# Mutating a nanobody against YoeB

The target is the putative mRNA interferase YoeB: MSLYNLKFTKKSFKDFQKLKSEKLDNKARKLWTELKNNPRPISSEKLVGNLKGCYSLRINIKHRLIYEIFEDEKIVLIISLSGHYE

The starting binder is a 113-residue nanobody (VHH): DVQLQASGGGSVQAGGSLRLSCVASQNITKFREVGWYRQVPGSQRERVALIYEDVIIYAGSVEGRFTISRDNAKNSIYLQMNNLKPEDSAVYYCRAKGANDYWGQGTQVTVSS

This is the structural model for those sequences.
């Protein structure tokens, strides 16, 4: 299985700092590391509406990892790591 | 509705350069994604380059030769194309995507060997 390269928006970087303060940083790292090998795990949800084309993985009850897959480029773009993304 | 006007195409010889421009009728900072696609007759449009907020992504075939940029004050998106090859010949379309998906009318790029 080909590895995907991760890219992070500024928002996701800022969100990660918030997750560190809540001691959720290792859980977030585990989730996005899995996306490098399998960008469509069973637990991921396709988003609709304004975020159509993006995917969501739950970090905990408060936070989700929002990302998009660029297949041809082999990139997973991490968009957000904080809050329920609307 | 948002209007996108693409320009700057033309004919050049291989190794040459062109700069494409796309002017939006509204503030482009509202769009999650802006970028350039291209299409050869009989094929699907393919992604060339995009800006997603602060992240830039290029197609492998153009990386190192093309540079996407934007000027939010001018509501404009640019594609600087250097070291052009015949296989870069296509109609180039700008795109702005957010809640809605908007496309420019296209500008023809023709690269002769």
């Amino acid at each position: 299985m080909s590895l995907y390269n991760l890219k992070f928006t500024k928002k996701s970087f800022k969100d990660f700092q918030k997750l560190k303060s809540e001691k959720l940083d290792n859980k977030a790292r585990k989730l996005w590391t899995e996306l490098k090998n399998n960008p469509r795990p069973i637990s991921s949800e396709k988003l609709v509406g304004n975020l159509k084309g993006c995917y969501s993985l739950r970090i905990n009850i408060k936070h989700r990892l929002i990302y998009e897959i660029f297949e041809d480029e082999k990139i997973v773009l991490i968009i957000s790591l904080s809050g329920h993304y609307e | 509705d948002v209007q996108l006007q693409a320009s700057g195409g033309g004919s050049v010889q291989a190794g040459g350069s062109l700069r494409l421009s796309c002017v939006a009728s509204q503030n482009i900072t509202k769009f999650r994604e802006v970028g350039w696609y291209r299409q050869v007759p009989g094929s699907q449009r393919e992604r060339v380059a995009l800006i997603y907020e602060d992240v830039i992504i290029y197609a492998g075939s153009v990386e190192g030769r093309f540079t996407i940029s934007r000027d939010n004050a001018k509501n404009s998106i640019y594609l600087q194309m250097n070291n052009l090859k015949p296989e870069d010949s296509a109609v180039y379309y700008c795109r702005a995507k957010g809640a809605n998906d908007y496309w420019g009318q296209g500008t023809q790029v023709t690269v002769s060997s």

Numbering is sequential along each chain and follows no antibody scheme. All structures and binding outcomes here are predictions, with no measurements behind them.

The site includes target strands bearing hydrophobic Phe70, Ile75, Leu77 and Ile79 alongside charged Lys7 and Glu68. Around them lie Thr9, the helical Lys10 and Glu73, and a loop from Asn50 to Cys54. The nanobody meets the strands mainly with CDR2 and the loop with CDR1 and CDR3, while its framework Arg47 contacts target Phe70 and forms a salt bridge with Glu73.

Each round mutates the parent sequence, the best design so far, and is judged against it. Mutations are carried forward only when predicted binding improves.

## Round 1: D54F

The sequence containing D54F is predicted to bind the target far more loosely. Binder Asp54, in CDR2, rests against target Thr9 and Lys10 and hydrogen-bonds to the Lys10 backbone. A phenyl ring is bulkier and cannot accept that bond, which may explain why the variant has no reliable modelled position on the target.

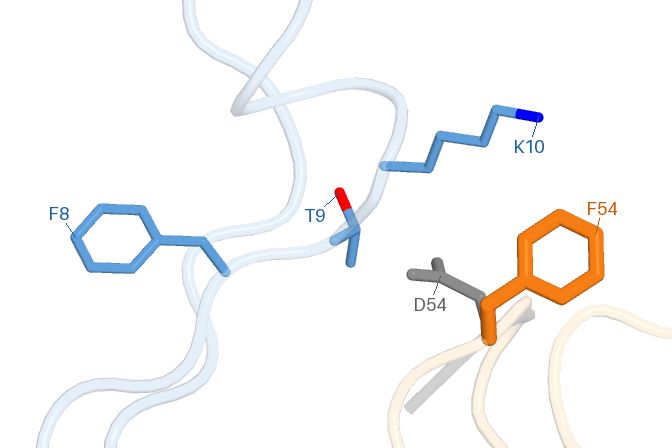
D54F beside target Phe8, Thr9 and Lys10, with the old side chain gray, the new one orange and target residues blue. Each close-up shows one of several predicted models, with close polar atoms joined by dashes; a bond that most other predictions lack is treated as absent in the text.

## Round 2: I57D

In the computational screen, I57D is predicted to weaken binding greatly. Binder Ile57, also in CDR2, lies against target Phe70, Glu73 and Ile75. Aspartate gives no dependable complex, plausibly because it brings a negative charge to hydrophobic side chains and a glutamate.

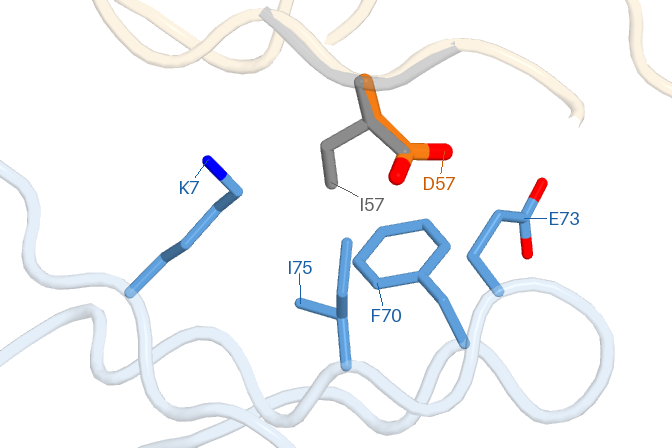
I57D, laid onto the parent's pose, with target Lys7, Phe70, Glu73 and Ile75.

## Round 3: R32N + L50M + D54K

Applied to this binder, R32N + L50M + D54K is predicted to be highly detrimental to binding. In the parent, binder Arg32 of CDR1 hydrogen-bonds to the target Asn50 backbone, and binder Leu50 of CDR2 contacts target Phe70. The variant cannot be placed with confidence. Reversing the charge of binder Asp54 beside target Lys10 is a plausible cause, but the mutations are not tested separately.

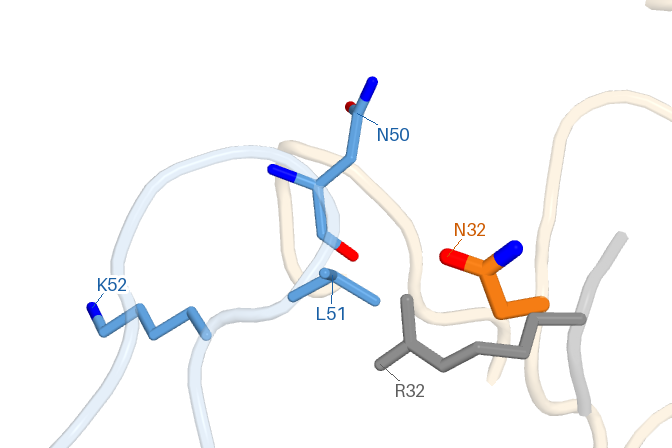
R32N near target Asn50, Leu51 and Lys52.

## Round 4: I57V

With I57V, the nanobody is predicted to be a looser binder than the parent sequence. Valine, one carbon shorter, keeps target Phe70 and Glu73 but loses Ile75. Binder Tyr52 gains contact with target Thr9, apparently without making up for the lost hydrophobic packing.

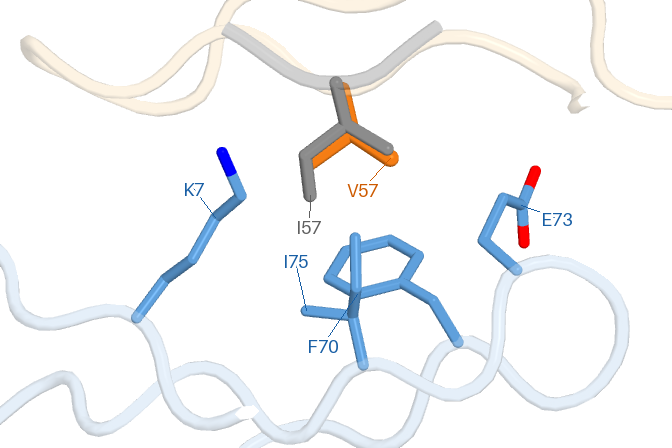
I57V among target Lys7, Phe70, Glu73 and Ile75.

## Round 5: L50V

The sequence containing L50V is predicted to bind more tightly and becomes the parent. Valine only grazes target Phe70, where leucine made fuller contact, and binder Ala99 of CDR3 loses its backbone hydrogen bond to target Asn50. These contact changes do not explain the gain.

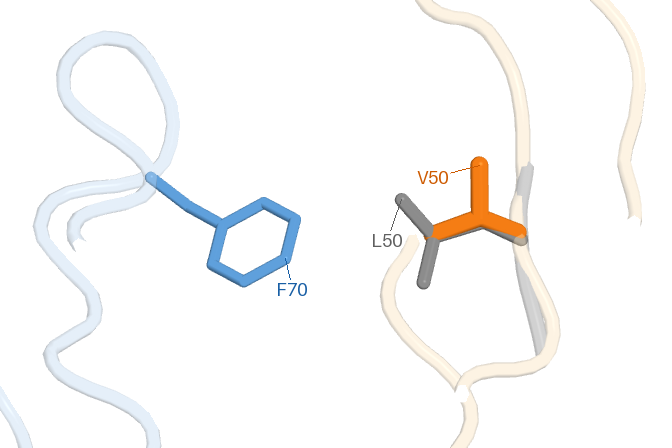
L50V beside target Phe70.

## Round 6: Y52H + E53D + V55Y

The CDR2 combination Y52H + E53D + V55Y is predicted to weaken binding. Binder Tyr52 covers target Phe70, Leu77 and Ile79, whereas histidine keeps only Phe70 and adds a hydrogen bond to Glu68. Binder Asp53 trades glutamate's hydrogen bond to target Tyr85 for contact with Ile79, and sits near the like-charged Glu68.

Binder Tyr55 keeps valine's contacts with target Lys7 and Leu77 but loses Thr9, and binder Arg32 loses its bond to target Asn50. Lost packing and charge repulsion could both contribute.

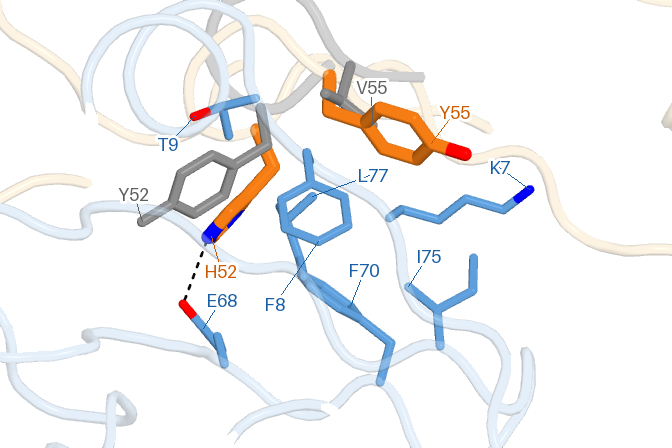
Y52H and V55Y with target Lys7, Phe8, Thr9, Glu68, Phe70, Ile75 and Leu77.

## Round 7: I57L

Applied to this binder, I57L is predicted to be strongly detrimental to binding. Leucine retains target Phe70 and Ile75 but exchanges Glu73 for Lys7, which binder Val55 no longer contacts. Binder Ala99 gains contact with target Asn50. Since leucine and isoleucine are isomers, the position probably selects for shape as well as hydrophobicity.

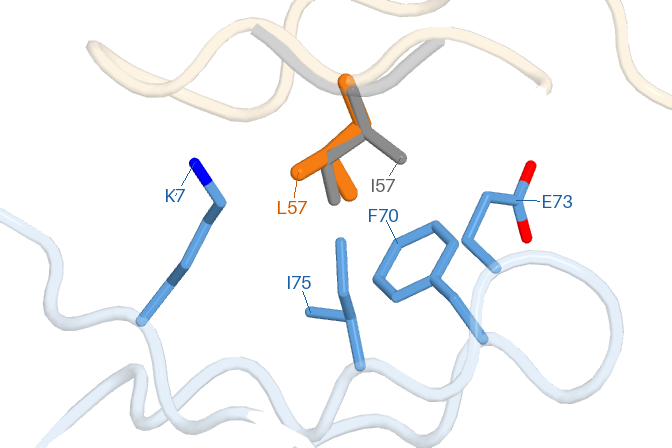
I57L among target Lys7, Phe70, Glu73 and Ile75.

## Round 8: V50E

Evaluating V50E yields a predicted looser binder than the parent sequence. Glutamate, like valine, only brushes target Phe70, and binder Lys97 gains a hydrogen bond to the target Lys52 backbone. The contacts show no clear loss, although sheltering a charge beside an aromatic ring may be costly.

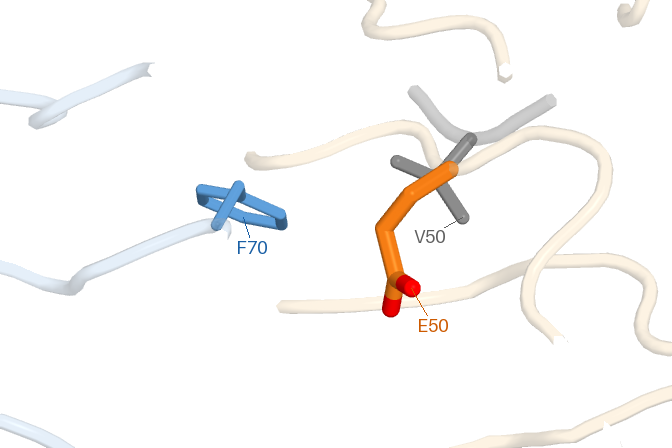
V50E beside target Phe70.

## Round 9: Y52R + V55I + I56V

The sequence containing Y52R + V55I + I56V is predicted to bind about as tightly as the parent, which is retained. Binder Arg52 keeps target Phe70 and Leu77, loses Ile79 and forms a salt bridge with Glu68. Binder Ile55 keeps target Thr9 and Leu77 but loses Lys7, and binder Val56 loses a faint contact with the same lysine. The salt bridge may offset the reduced packing.

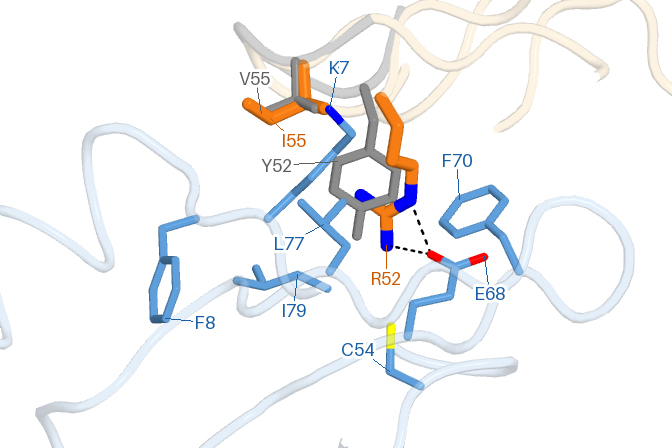
Y52R and V55I with target Lys7, Phe8, Cys54, Glu68, Phe70, Leu77 and Ile79.

## Round 10: V55T

In the screen, V55T is predicted to weaken binding sharply. Threonine is nearly valine's size, with a hydroxyl in place of a methyl group. It keeps target Leu77 but loses Lys7 and Thr9, suggesting that this spot needs a nonpolar surface.

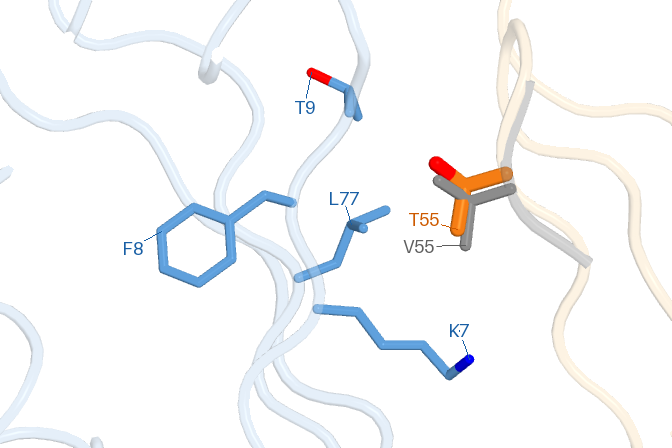
V55T with target Lys7, Phe8, Thr9 and Leu77.

## Round 11: Y52W

Applied to this binder, Y52W is predicted to be beneficial for binding, and it is carried forward. Tryptophan preserves tyrosine's contacts with target Phe70, Leu77 and Ile79, reaches Thr9 and hydrogen-bonds to Glu68. The indole probably suits this site because its broad face covers the hydrophobic patch while its NH serves the neighboring carboxylate.

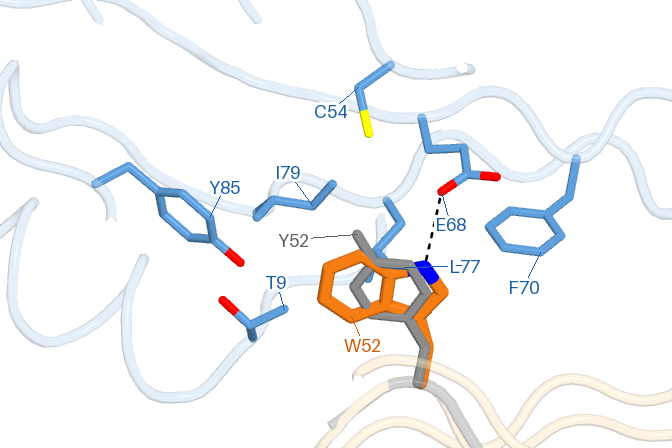
Y52W with target Thr9, Cys54, Glu68, Phe70, Leu77, Ile79 and Tyr85.

## Round 12: R32K + E53A + K97R

With R32K + E53A + K97R, the nanobody is predicted to be a tighter binder than the parent, and all three mutations are kept. Binder Lys32 hydrogen-bonds to the backbone of target Lys52 as well as Asn50. In CDR3, binder Lys97 only skimmed target Lys52 and Glu68, whereas Arg97 hydrogen-bonds to the backbone of the former and forms a salt bridge with the latter.

Binder Ala53 gives up the bond to target Tyr85 and lightly touches Thr9, while binder Ile56 gains a backbone hydrogen bond to target Lys7. The added polar contacts may account for the gain, but no mutation can be credited alone.

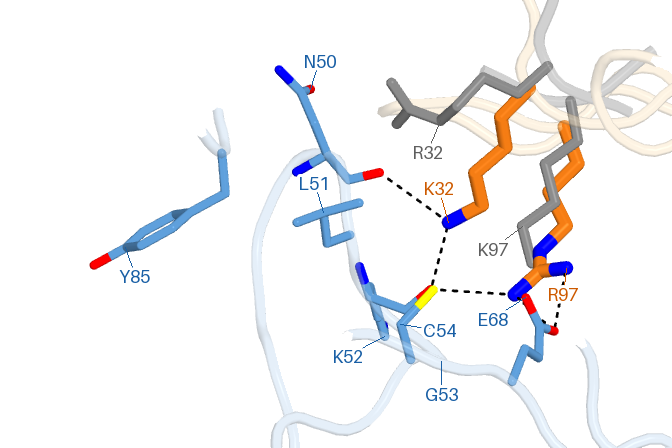
R32K and K97R with the target's Asn50 to Cys54 loop, Glu68 and Tyr85.

## Round 13: W52Y + I57D + A99G

The sequence containing W52Y + I57D + A99G is predicted to bind far more loosely, and its placement is uncertain. It removes the indole that bonds to target Glu68, puts a charge where binder Ile57 meets target Phe70 and Ile75, and trims binder Ala99, which only grazes target Asn50. I57D alone had a similar effect in round 2, making it the likeliest cause.

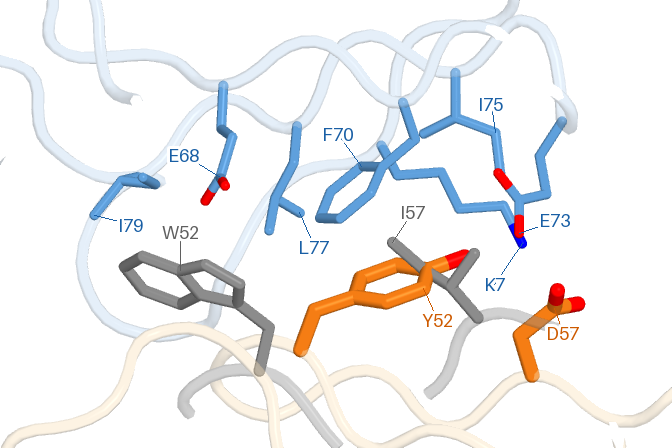
W52Y and I57D with target Lys7, Glu68, Phe70, Glu73, Ile75, Leu77 and Ile79.

## Round 14: I56F

The screen predicts that I56F leaves binding essentially unchanged, so isoleucine stays. Either residue hydrogen-bonds to target Lys7 through the binder's backbone, which presumably makes the side chain's identity less important.

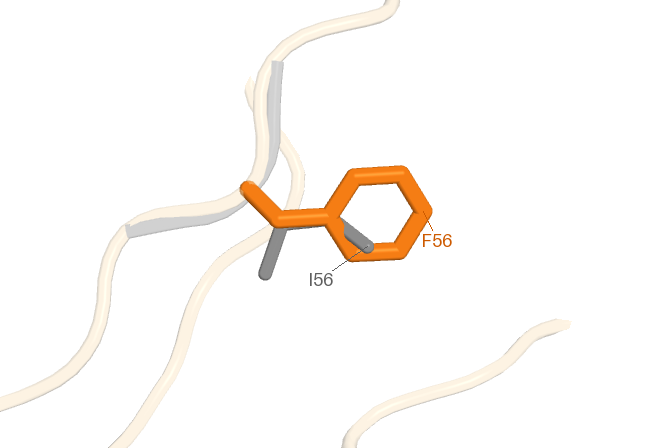
I56F, with no target residue close enough to be drawn.

## Round 15: A59K

Applied to this binder, A59K is predicted to be roughly neutral for binding and is not kept. Lysine at this CDR2 position might pair with target Glu73, but like alanine it makes only glancing contact. Binder Ile56 loses its backbone bond to target Lys7 at no evident cost.

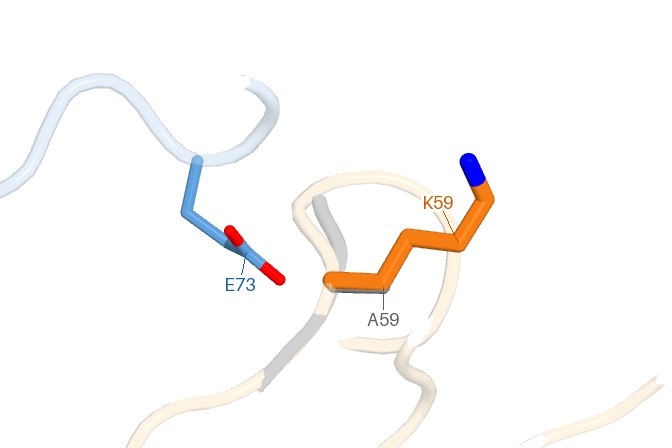
A59K near target Glu73.

## Round 16: Y58N

Evaluating Y58N yields a binder predicted to be about as tight as the parent sequence, which stands. Tyrosine and asparagine both make only marginal contact with target Glu73, so the ring at this CDR2 position appears to add little.

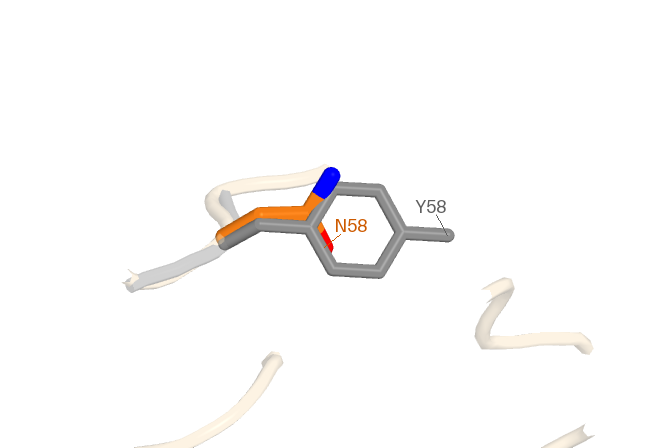
Y58N, with no target residue near enough to be shown.

## Round 17: W52M

The sequence containing W52M is predicted to bind more loosely. Methionine keeps target Phe70 and Leu77 but loses Ile79 and the hydrogen bond to Glu68. Binder Lys32 gains a salt bridge with target Glu68 while losing its bond to target Asn50. A flexible hydrophobic chain seems to do only part of the indole's work.

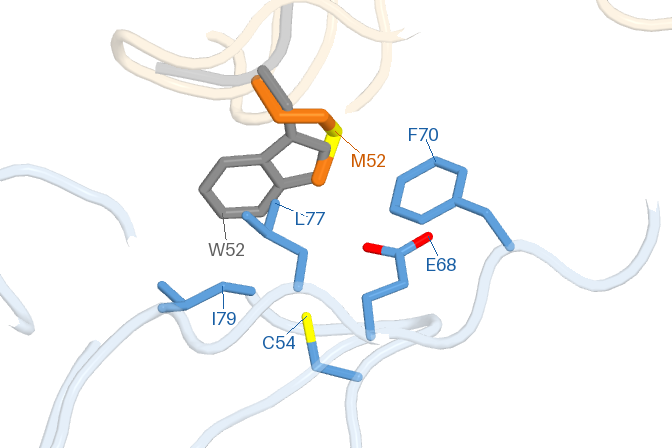
W52M with target Cys54, Glu68, Phe70, Leu77 and Ile79.

## Round 18: D54Y

In the screen, D54Y is predicted to weaken binding greatly, leaving no trustworthy model of the complex. Tyrosine can form hydrogen bonds, yet it fares like phenylalanine in round 1. The space by target Thr9 and the Lys10 backbone probably favors aspartate's short, negatively charged side chain.

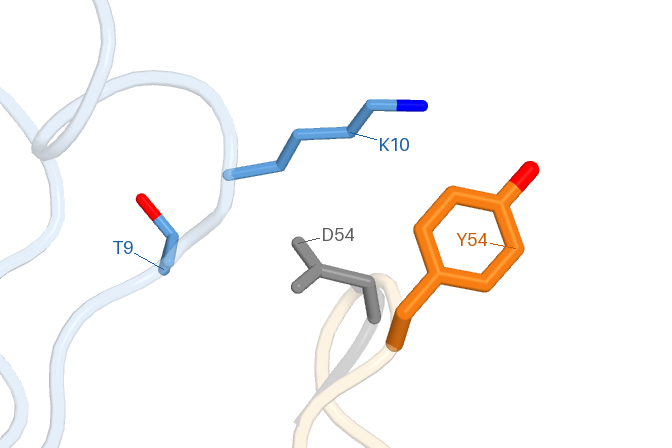
D54Y beside target Thr9 and Lys10.

## Round 19: K32R + W52G + D101E

Applied to this binder, K32R + W52G + D101E is predicted to be very detrimental to binding. Binder Arg32 keeps lysine's bonds to the target loop, adding contact with target Cys54 and a salt bridge with Glu68. Neither residue at binder position 101, in CDR3, steadily touches the target.

Binder Gly52 retains only a trace of contact with target Leu77, and the hydrogen bonds of binder Ile56 and Arg97 disappear. Removing the indole is the probable main cause, though it is not isolated here.

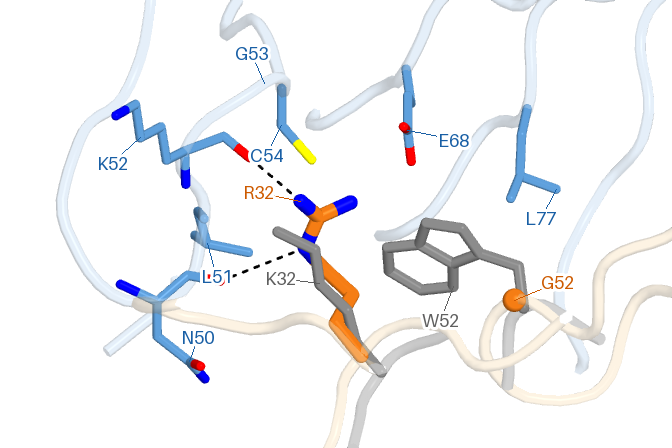
K32R and W52G with the target's Asn50 to Cys54 loop, Glu68 and Leu77.

## The resulting design

The best design comes from round 12 and carries R32K + L50V + Y52W + E53A + K97R. It has a confidently modelled interface and is predicted to bind far more tightly than the starting nanobody.

Its sequence is: DVQLQASGGGSVQAGGSLRLSCVASQNITKFKEVGWYRQVPGSQRERVAVIWADVIIYAGSVEGRFTISRDNAKNSIYLQMNNLKPEDSAVYYCRARGANDYWGQGTQVTVSS

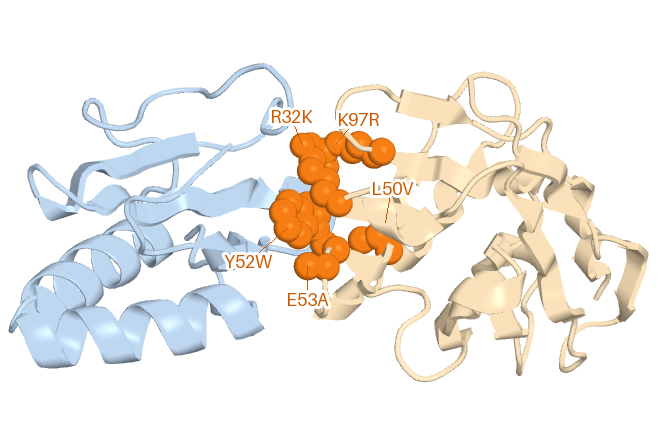
The final complex, with the target pale blue, the binder pale orange and side chains that differ from the start as orange spheres.

## What YoeB wants from a binder

The predictions favor close coverage of target Phe70, Ile75, Leu77 and Ile79 by CDR2. Binder position 52 does best with tryptophan, which combines broad packing with a hydrogen bond to target Glu68. Position 57 favors isoleucine's particular shape, position 55 a small nonpolar residue such as valine, and position 50 valine over leucine or glutamate.

Around this core, the models favor binder Asp54 at the target Lys10 backbone. Binder Lys32 and Arg97, favored as a set with Ala53, donate hydrogen bonds to the target loop, and Arg97 pairs with target Glu68. Binder Arg47 pairs with target Glu73, although it is never varied. Binder positions 56, 58 and 59 tolerate the substitutions tried.

The changes to avoid, according to the predictions, are aromatic rings at binder position 54, a hydroxyl at 55, acidic residues at 50 or 57, even conservative replacements of Ile57, and trading Trp52 for a side chain that covers less of the hydrophobic patch.